The target is arsenate reductase from Flammeovirga: MTLSDENPMKTVFIYDSTSTSQVVLLAEVKTKTKVKTVVLNHSNLTVKLLNELVRKMQSGAACMLINENSPWYRCFSNDINEMSESVLIQTLTEYPSLLKTPIVVHEDEVLIDPTIEHIFDVYEDMYV

The starting antibody Fv, numbered sequentially along each chain, is: VH: QVQLVQSGAEVKKPGESVKVSCKASGYTFTDYNIHWVRQAPGQGLEWMGWIPLILGITQYNEKFKGRVTITADKSTSTAYMELSSLRSEDTAVYYCARQSGGFDYWGQGTTVTVSS VL: DIQMTQSPSSLSASVGDRVTITCKASQNINSELAWYQQKPGKAPKLLISSATTLQSGVPSRFSGSGSGTDFTLTISSLQPEDFATYFCQQRYSPASTFGQGTKVEIK

Structure prediction before any mutation:
């Protein structure tokens, strides 16, 4: 699964399908635009996907993707800000709950855990 | 050709310790984490702990905390599990397993018998 | 710890039968569940990871479904080599736990 798969939809939504709040947010975004969804699991969370995601992020810092509420966070917390990008990406693929979700990607803009208002403010053409 | 080869069977008395080895071959040892799982006769599987080989903190099942030590020697591609203060209920087959999503490769198992 | 409860603990079936084994988690584990097959005297063999992903070399008659707390392993047409004990495992938390197992016996 990659962000660069031929996708006529402008928006990619990476999310935890077992989270009621994220499912609700996805439904709200779908009322406004076509959305490609990526369900959070080992099969979908690839090195290629995460590399593409990091390249689109303005800061380029993969550590911004880390969910500090993950059961796995404490296993890595002493080193998370000092991990090389490649090690951090590999870790995220193995422990999906370490990825902060939802993530909304529109063209080259990446929003991490956004509100519905933030999504619509930043992606001003979503109503097309 | 991924293989995990464990050390041989052990017979121990209560209060002793056992150290089981798990030698990995057919892959880059430090790319994958190693877990230890045991199975008492006629019983299910019980996770004991794991060792991260690139980065991270070793974790143990609270049931064994204080009695189990998991280590690795990267130069020989070998993981170790040591269980101290053995009891008769520690009689089990002990497995090492490689993590890649699930536990995709397992050692052949090491039978540890604890009897007086 | 996250408790994993399998149903049934054992079952008898004939070759060709459809077999369904369930696994329930004591809390939401997303899709962080694996299924294993174990034959007597052998190490467990991984069948399915991430609740639904079939491992390479595992026959397509095996399938997994579910997310959250309720998971199912299905064998669509039981074969002689499928008589074994099956375990689920959660890997949502570092303190991984297994279900108690389901023994599939010949009828």

Every structure and binding outcome here comes from computational prediction, not from measurement.

## Trial 1

VH Leu55 rests against the target's Asp79 and Met83. VL Tyr92 and VL Pro94 both touch the target's Pro71 and Trp72, and the proline also reaches Cys75. How do VH Leu55Phe, VL Tyr92His and VL Pro94Asn together change affinity?

They probably lower it sharply, and no reliable pose emerges. More polar side chains may suit the Pro71–Trp72 patch poorly, though any of the three could be responsible.

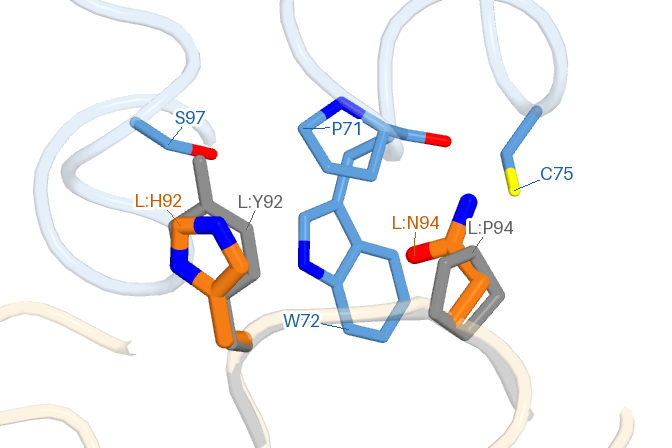
VL Pro94Asn and Tyr92His are overlaid on the parent's pose near Pro71, Trp72 and Cys75, with old side chains gray, new ones orange and target residues blue. Only one of the repeated predictions is pictured each time, with dashes for its possible hydrogen bonds; the description keeps to bonds found in a majority of the models.

## Trial 2

VH Gly56 grazes the target's Cys75 and Phe76, VH Ser100 its Glu94, and VL Ser50 its His42 and Ser43. How would you characterise the effect of VH Gly56Val, VH Ser100Asn and VL Ser50Leu?

It is very unfavourable in the prediction, which cannot place the antibody confidently. All three add bulk, so crowding is plausible.

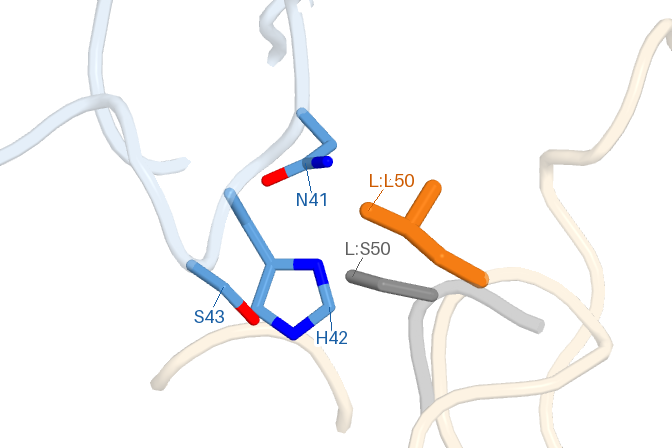
VL Ser50Leu is shown with the target's Asn41, His42 and Ser43.

## Trial 3

VH Gln59 lies against the target's Cys75, and the backbone of VH Gly101 hydrogen-bonds to its Glu94. What happens when the binder carries VH Gln59Asp and VH Gly101His, plus VL Tyr92Ile beside the target's Pro71?

Binding probably deteriorates greatly, and the pose is uncertain. Replacing the glycine might distort its hydrogen-bonding loop, but this trial cannot separate the causes.

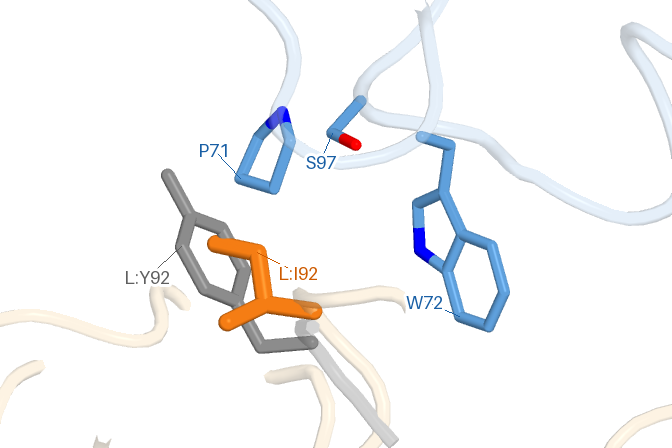
VL Tyr92Ile is shown with the target's Pro71, Trp72 and Ser97.

## Trial 4

VH Trp50 spans the target's Trp72, Cys75, Phe76 and Tyr95, while VH Gln59 meets Cys75 and VL Tyr92 meets Pro71. True or false: VH Trp50Phe, VH Gln59Asn and VL Tyr92Gly change binding very little.

False; predicted binding deteriorates, leaving no dependable pose. Each side chain shrinks, which probably leaves this largely nonpolar surface less well covered.

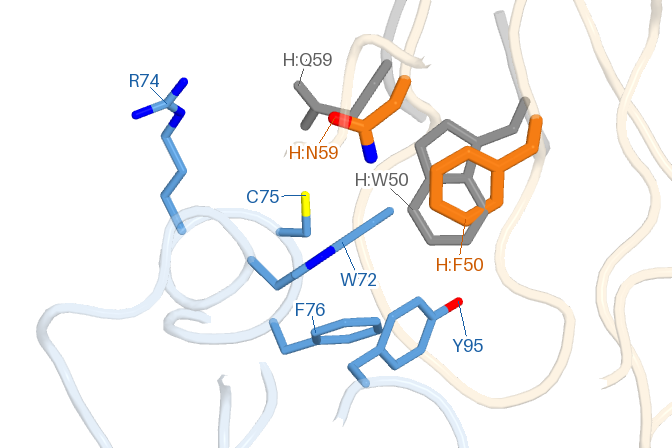
VH Trp50Phe and Gln59Asn are shown with the target's Trp72, Cys75, Phe76 and Tyr95.

## Trial 5

VH Gly56 only brushes the target's Cys75 and Phe76. Would VH Gly56Leu alone leave binding unaffected?

No, binding is expected to drop steeply, and the model finds no convincing arrangement. Together with the valine in trial 2, this suggests that the position lacks room or needs glycine's backbone flexibility.

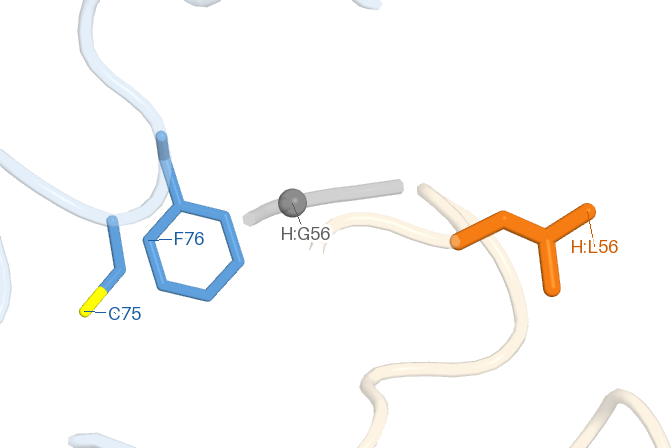
VH Gly56Leu is overlaid on the parent's pose beside the target's Cys75 and Phe76.

## Trial 6

VL Ser93 makes slight contact with the target's Pro71 and Trp72. Is VL Ser93Ala a neutral change?

No, it is predicted to be detrimental, and the pose becomes unreliable. The serine's faint contacts do not explain why.

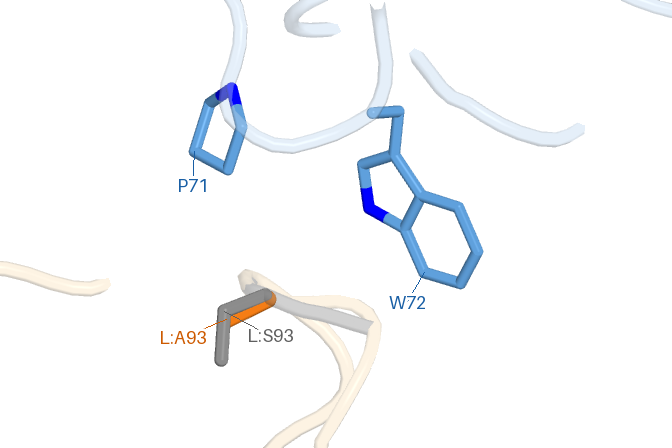
VL Ser93Ala is shown with the target's Pro71 and Trp72.

## Trial 7

VL Asn30 hydrogen-bonds to Asp16 and Thr18 in a target loop. How does VL Asn30Arg change affinity?

It probably raises it greatly, and this design becomes the parent. The arginine forms a salt bridge with the target's Asp16 and presses against both that residue and Ser97. Pairing opposite charges apparently outweighs the loss of the neutral hydrogen bonds.

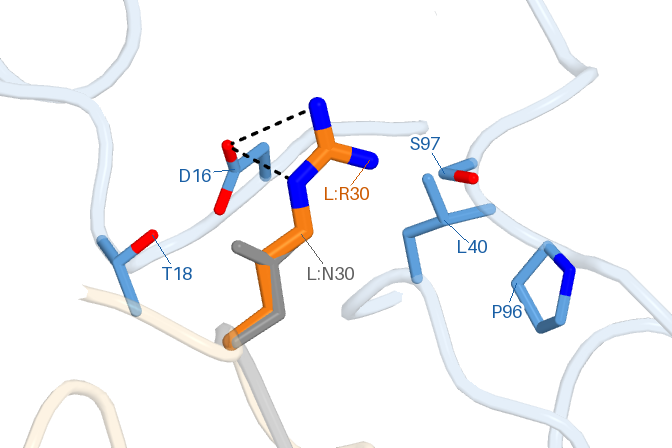
VL Asn30Arg is shown with the target's Asp16, Thr18 and Ser97.

## Trial 8

VH Asn33 hydrogen-bonds to the target's Tyr95. VL Ser31 skims the target's Asn41, and VL Arg91 its Trp72, Glu94 and Tyr95. What is the effect of VH Asn33Trp, VL Ser31Arg and VL Arg91Gly?

Predicted binding suffers badly. The tryptophan touches the target's Tyr95 without a hydrogen bond, the new arginine bonds to Ser17 and meets Val39, and the glycine only grazes Trp72. VL Tyr92 gains the target's Ser97, but VH Ile57 loses its backbone bond to Cys75 and VL Thr53 its packing against Ser43. The lost polar bond to Tyr95 may be part of the cost.

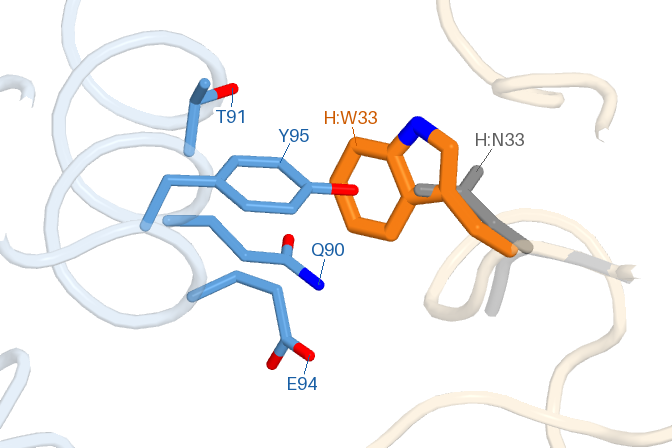
VH Asn33Trp is shown with the target's Gln90, Glu94 and Tyr95.

## Trial 9

VH Asp31 brushes the target's Gln90, VH Trp50 covers its Trp72, Cys75 and Tyr95, VL Asn28 bonds to its Thr18, and VL Tyr92 lies on its Pro71. What happens with VH Asp31Glu, VH Trp50Arg, VL Asn28Leu and VL Tyr92Val?

Binding probably deteriorates severely, with no trustworthy pose. Putting a charge into the aromatic patch is one suspect, and removing the bond to the target's Thr18 is another.

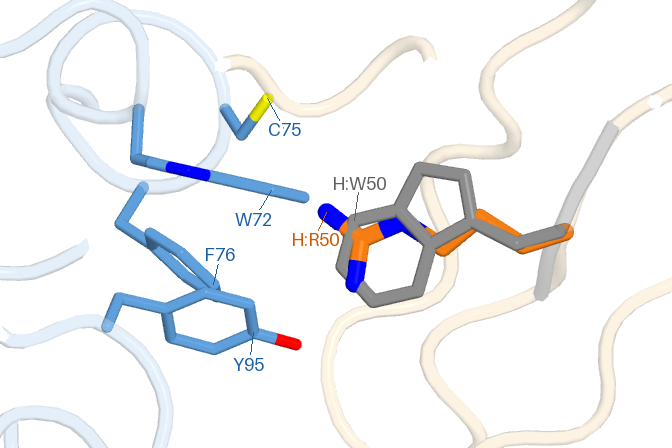
VH Trp50Arg is overlaid on the parent's pose among the target's Trp72, Cys75, Phe76 and Tyr95.

## Trial 10

VH Ser100 lightly touches the target's His42 and Glu94, while VH Pro52 and VL Ala95 make no steady contact. True or false: VH Pro52Gln, VH Ser100His and VL Ala95Pro change binding very little.

False; modelled binding improves, and all three pass into the new parent. The histidine settles against the target's His42, the glutamine grazes Val87, and the proline has no lasting contact. VH Gly101 gains a backbone bond to the target's His42, and VH Ile57 trades its bond to Cys75 for packing against Phe76 and Asp79. VH Trp50 and VH Gln99 stop packing against the target's Tyr95. Better engagement of His42 may drive the gain, though no substitution is tested alone.

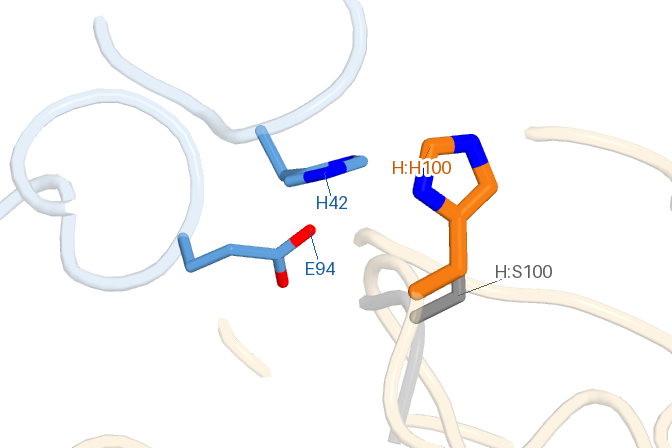
VH Ser100His is shown with the target's His42 and Glu94.

## Trial 11

VH Asn33 bonds to the target's Tyr95, and VH Ile34 has no steady contact. VL Arg91 bonds to the target's Trp72 and to the backbone of Glu94, while VL Ser93 now rests on Pro71. Would VH Asn33Asp, VH Ile34Met, VL Arg91Tyr and VL Ser93Ala leave binding unaffected?

No, predicted binding rises, and all four are carried forward. The aspartate keeps the bond to the target's Tyr95 and the alanine stays on Pro71. The tyrosine retains only the backbone bond to Trp72, and the methionine makes no steady contact. VH Trp50 now packs against the target's Cys75 and Tyr95 and hydrogen-bonds to the latter, which may explain the gain. VL Ser93Ala scored poorly alone in trial 6, so either its surroundings matter or the other substitutions outweigh it.

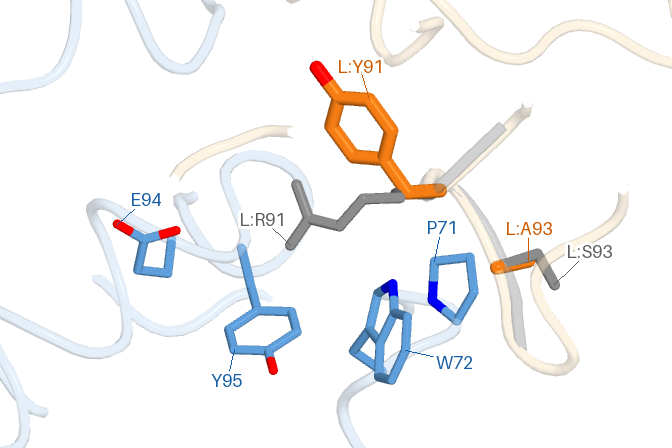
VL Arg91Tyr and Ser93Ala are shown with the target's Pro71, Trp72, Glu94 and Tyr95.

## Trial 12

VH Ile54 touches the target's Val87, and VL Pro94 its Pro71 and Trp72. VL Ser50 now meets the target's Asn41 and bonds to Ser43. Are VH Ile54Phe, VL Ser50Thr and VL Pro94Lys neutral together?

No, they are computed to be highly detrimental, and the pose is doubtful. Larger side chains may crowd these sites, and lysine puts a charge beside nonpolar rings.

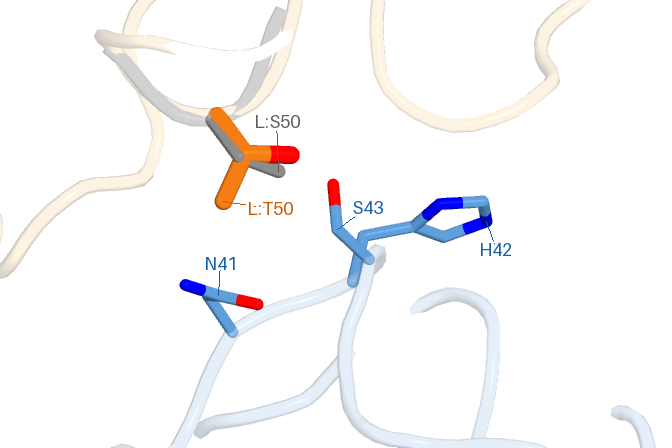
VL Ser50Thr is overlaid on the parent's pose near the target's Asn41, His42 and Ser43.

## Trial 13

VH His100 now bonds to the target's Glu94 while touching His42, and VL Tyr92 spans its Pro71 and Ser97. How does affinity change with VH His100Gln and VL Tyr92Arg, plus VH Ile54Ser by the target's Val87 and VL Ser50Asn by its Ser43?

It probably falls a long way, and no clear pose is found. Losing two rings and a hydrophobic side chain plausibly strips away too much packing.

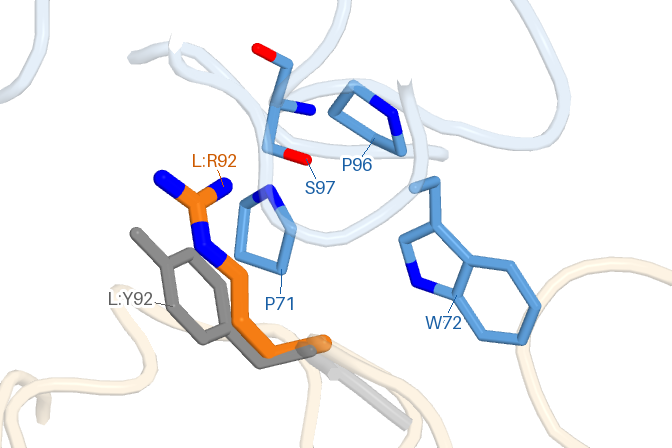
VL Tyr92Arg is overlaid on the parent's pose near the target's Pro71, Trp72 and Ser97.

## Trial 14

VH Ile57 lies against the target's Phe76 and Asp79, VL Arg30 pairs with its Asp16, and the backbone of VL Tyr91 bonds to its Trp72. How would you describe the effect of VH Ile57Tyr, VL Arg30Tyr and VL Tyr91Ile?

It is strongly unfavourable in the model, which settles on no firm pose. Tyrosine cannot form the salt bridge, a likely cost given trial 7, though the other two may contribute.

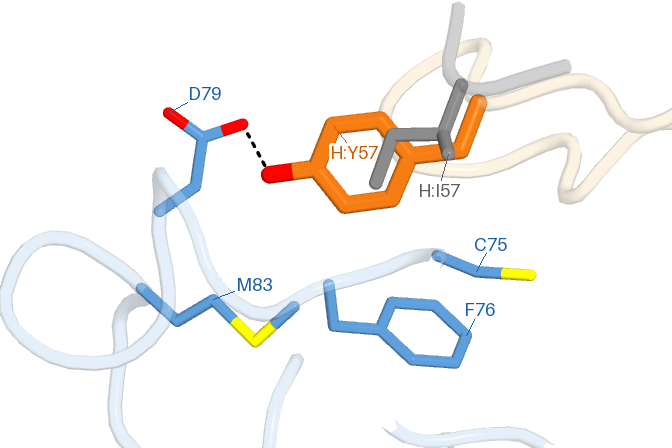
VH Ile57Tyr is shown with the target's Cys75, Phe76, Asp79 and Met83.

## Trial 15

VH Ile57 contacts the target's Phe76, VL Ser50 its Ser43, and VL Tyr91 and VL Tyr92 its Trp72. What happens with VH Ile57Ser, VL Ser50His, VL Tyr91Lys and VL Tyr92Lys?

Binding probably deteriorates markedly, and the placement is unreliable. Two adjacent lysines may fit poorly beside the target's Trp72, and serine offers Phe76 little surface to pack against.

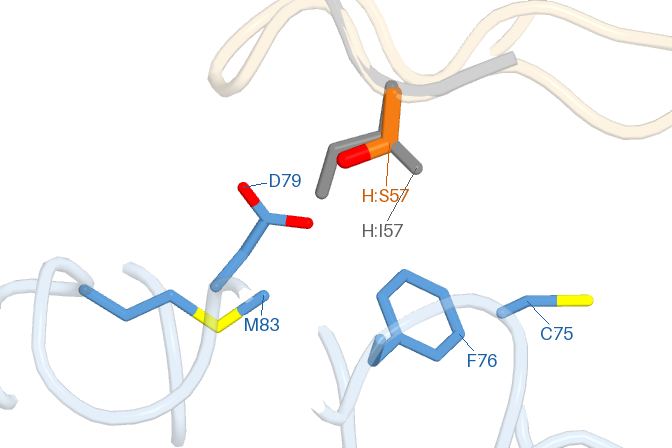
VH Ile57Ser is overlaid on the parent's pose near the target's Cys75, Phe76, Asp79 and Met83.

## Trial 16

VH Phe103 has no steady contact with the target. True or false: VH Phe103Leu changes binding very little.

True, according to the prediction, and the parent is retained. The leucine also makes no steady contact, which probably explains why the swap matters so little.

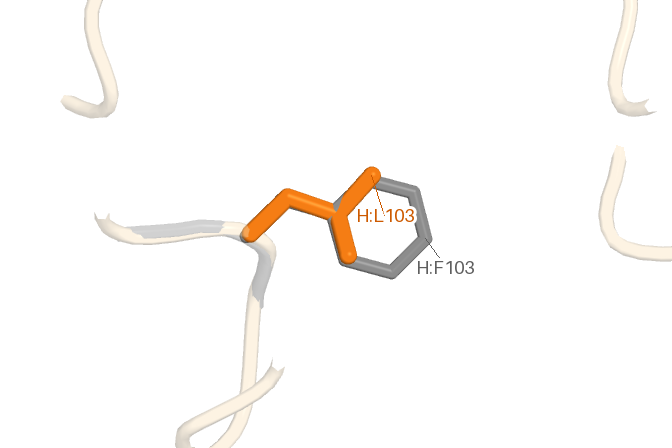
VH Phe103Leu is shown with no target residue close enough to draw.

## What this target wants

The best design comes from trial 11, with a confidently modelled interface and predicted binding far better than the start: VH: QVQLVQSGAEVKKPGESVKVSCKASGYTFTDYDMHWVRQAPGQGLEWMGWIQLILGITQYNEKFKGRVTITADKSTSTAYMELSSLRSEDTAVYYCARQHGGFDYWGQGTTVTVSS VL: DIQMTQSPSSLSASVGDRVTITCKASQNIRSELAWYQQKPGKAPKLLISSATTLQSGVPSRFSGSGSGTDFTLTISSLQPEDFATYFCQQYYAPPSTFGQGTKVEIK

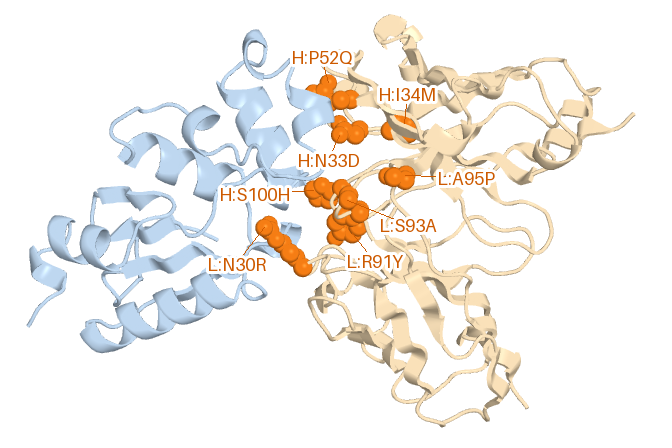
The final complex shows the target in pale blue and the binder in pale orange, with side chains that differ from the start as orange spheres.

The predictions most clearly favor a long, positive side chain at VL 30, where arginine pairs with the target's Asp16. The other preferences in the interface rest mostly on combined substitutions and are less certain.

Around the target's Pro71, Trp72, Cys75, Phe76 and Tyr95, the models favor rings: VH Trp50, VL Tyr92 and VL Pro94. Aliphatic VH Ile54, Leu55 and Ile57 extend the packing to the target's Val87, Met83 and Phe76, respectively.

The favored polar partners are VH Asp33 and Gln99 for the target's Tyr95, and VH His100 with the backbone of VH Gly101 for its His42 and Glu94. Small polar side chains serve the remaining sites, with VL Asn28 at the target's Thr18, and VL Ser50 and Thr53 at its Ser43.

Above all, the predictions argue against bulk at VH Gly56. More tentatively, they discourage enlarging VL Ser50, replacing VL Tyr92, or placing charges at VH 50 or VL 94, where the binder meets the target's aromatic patch.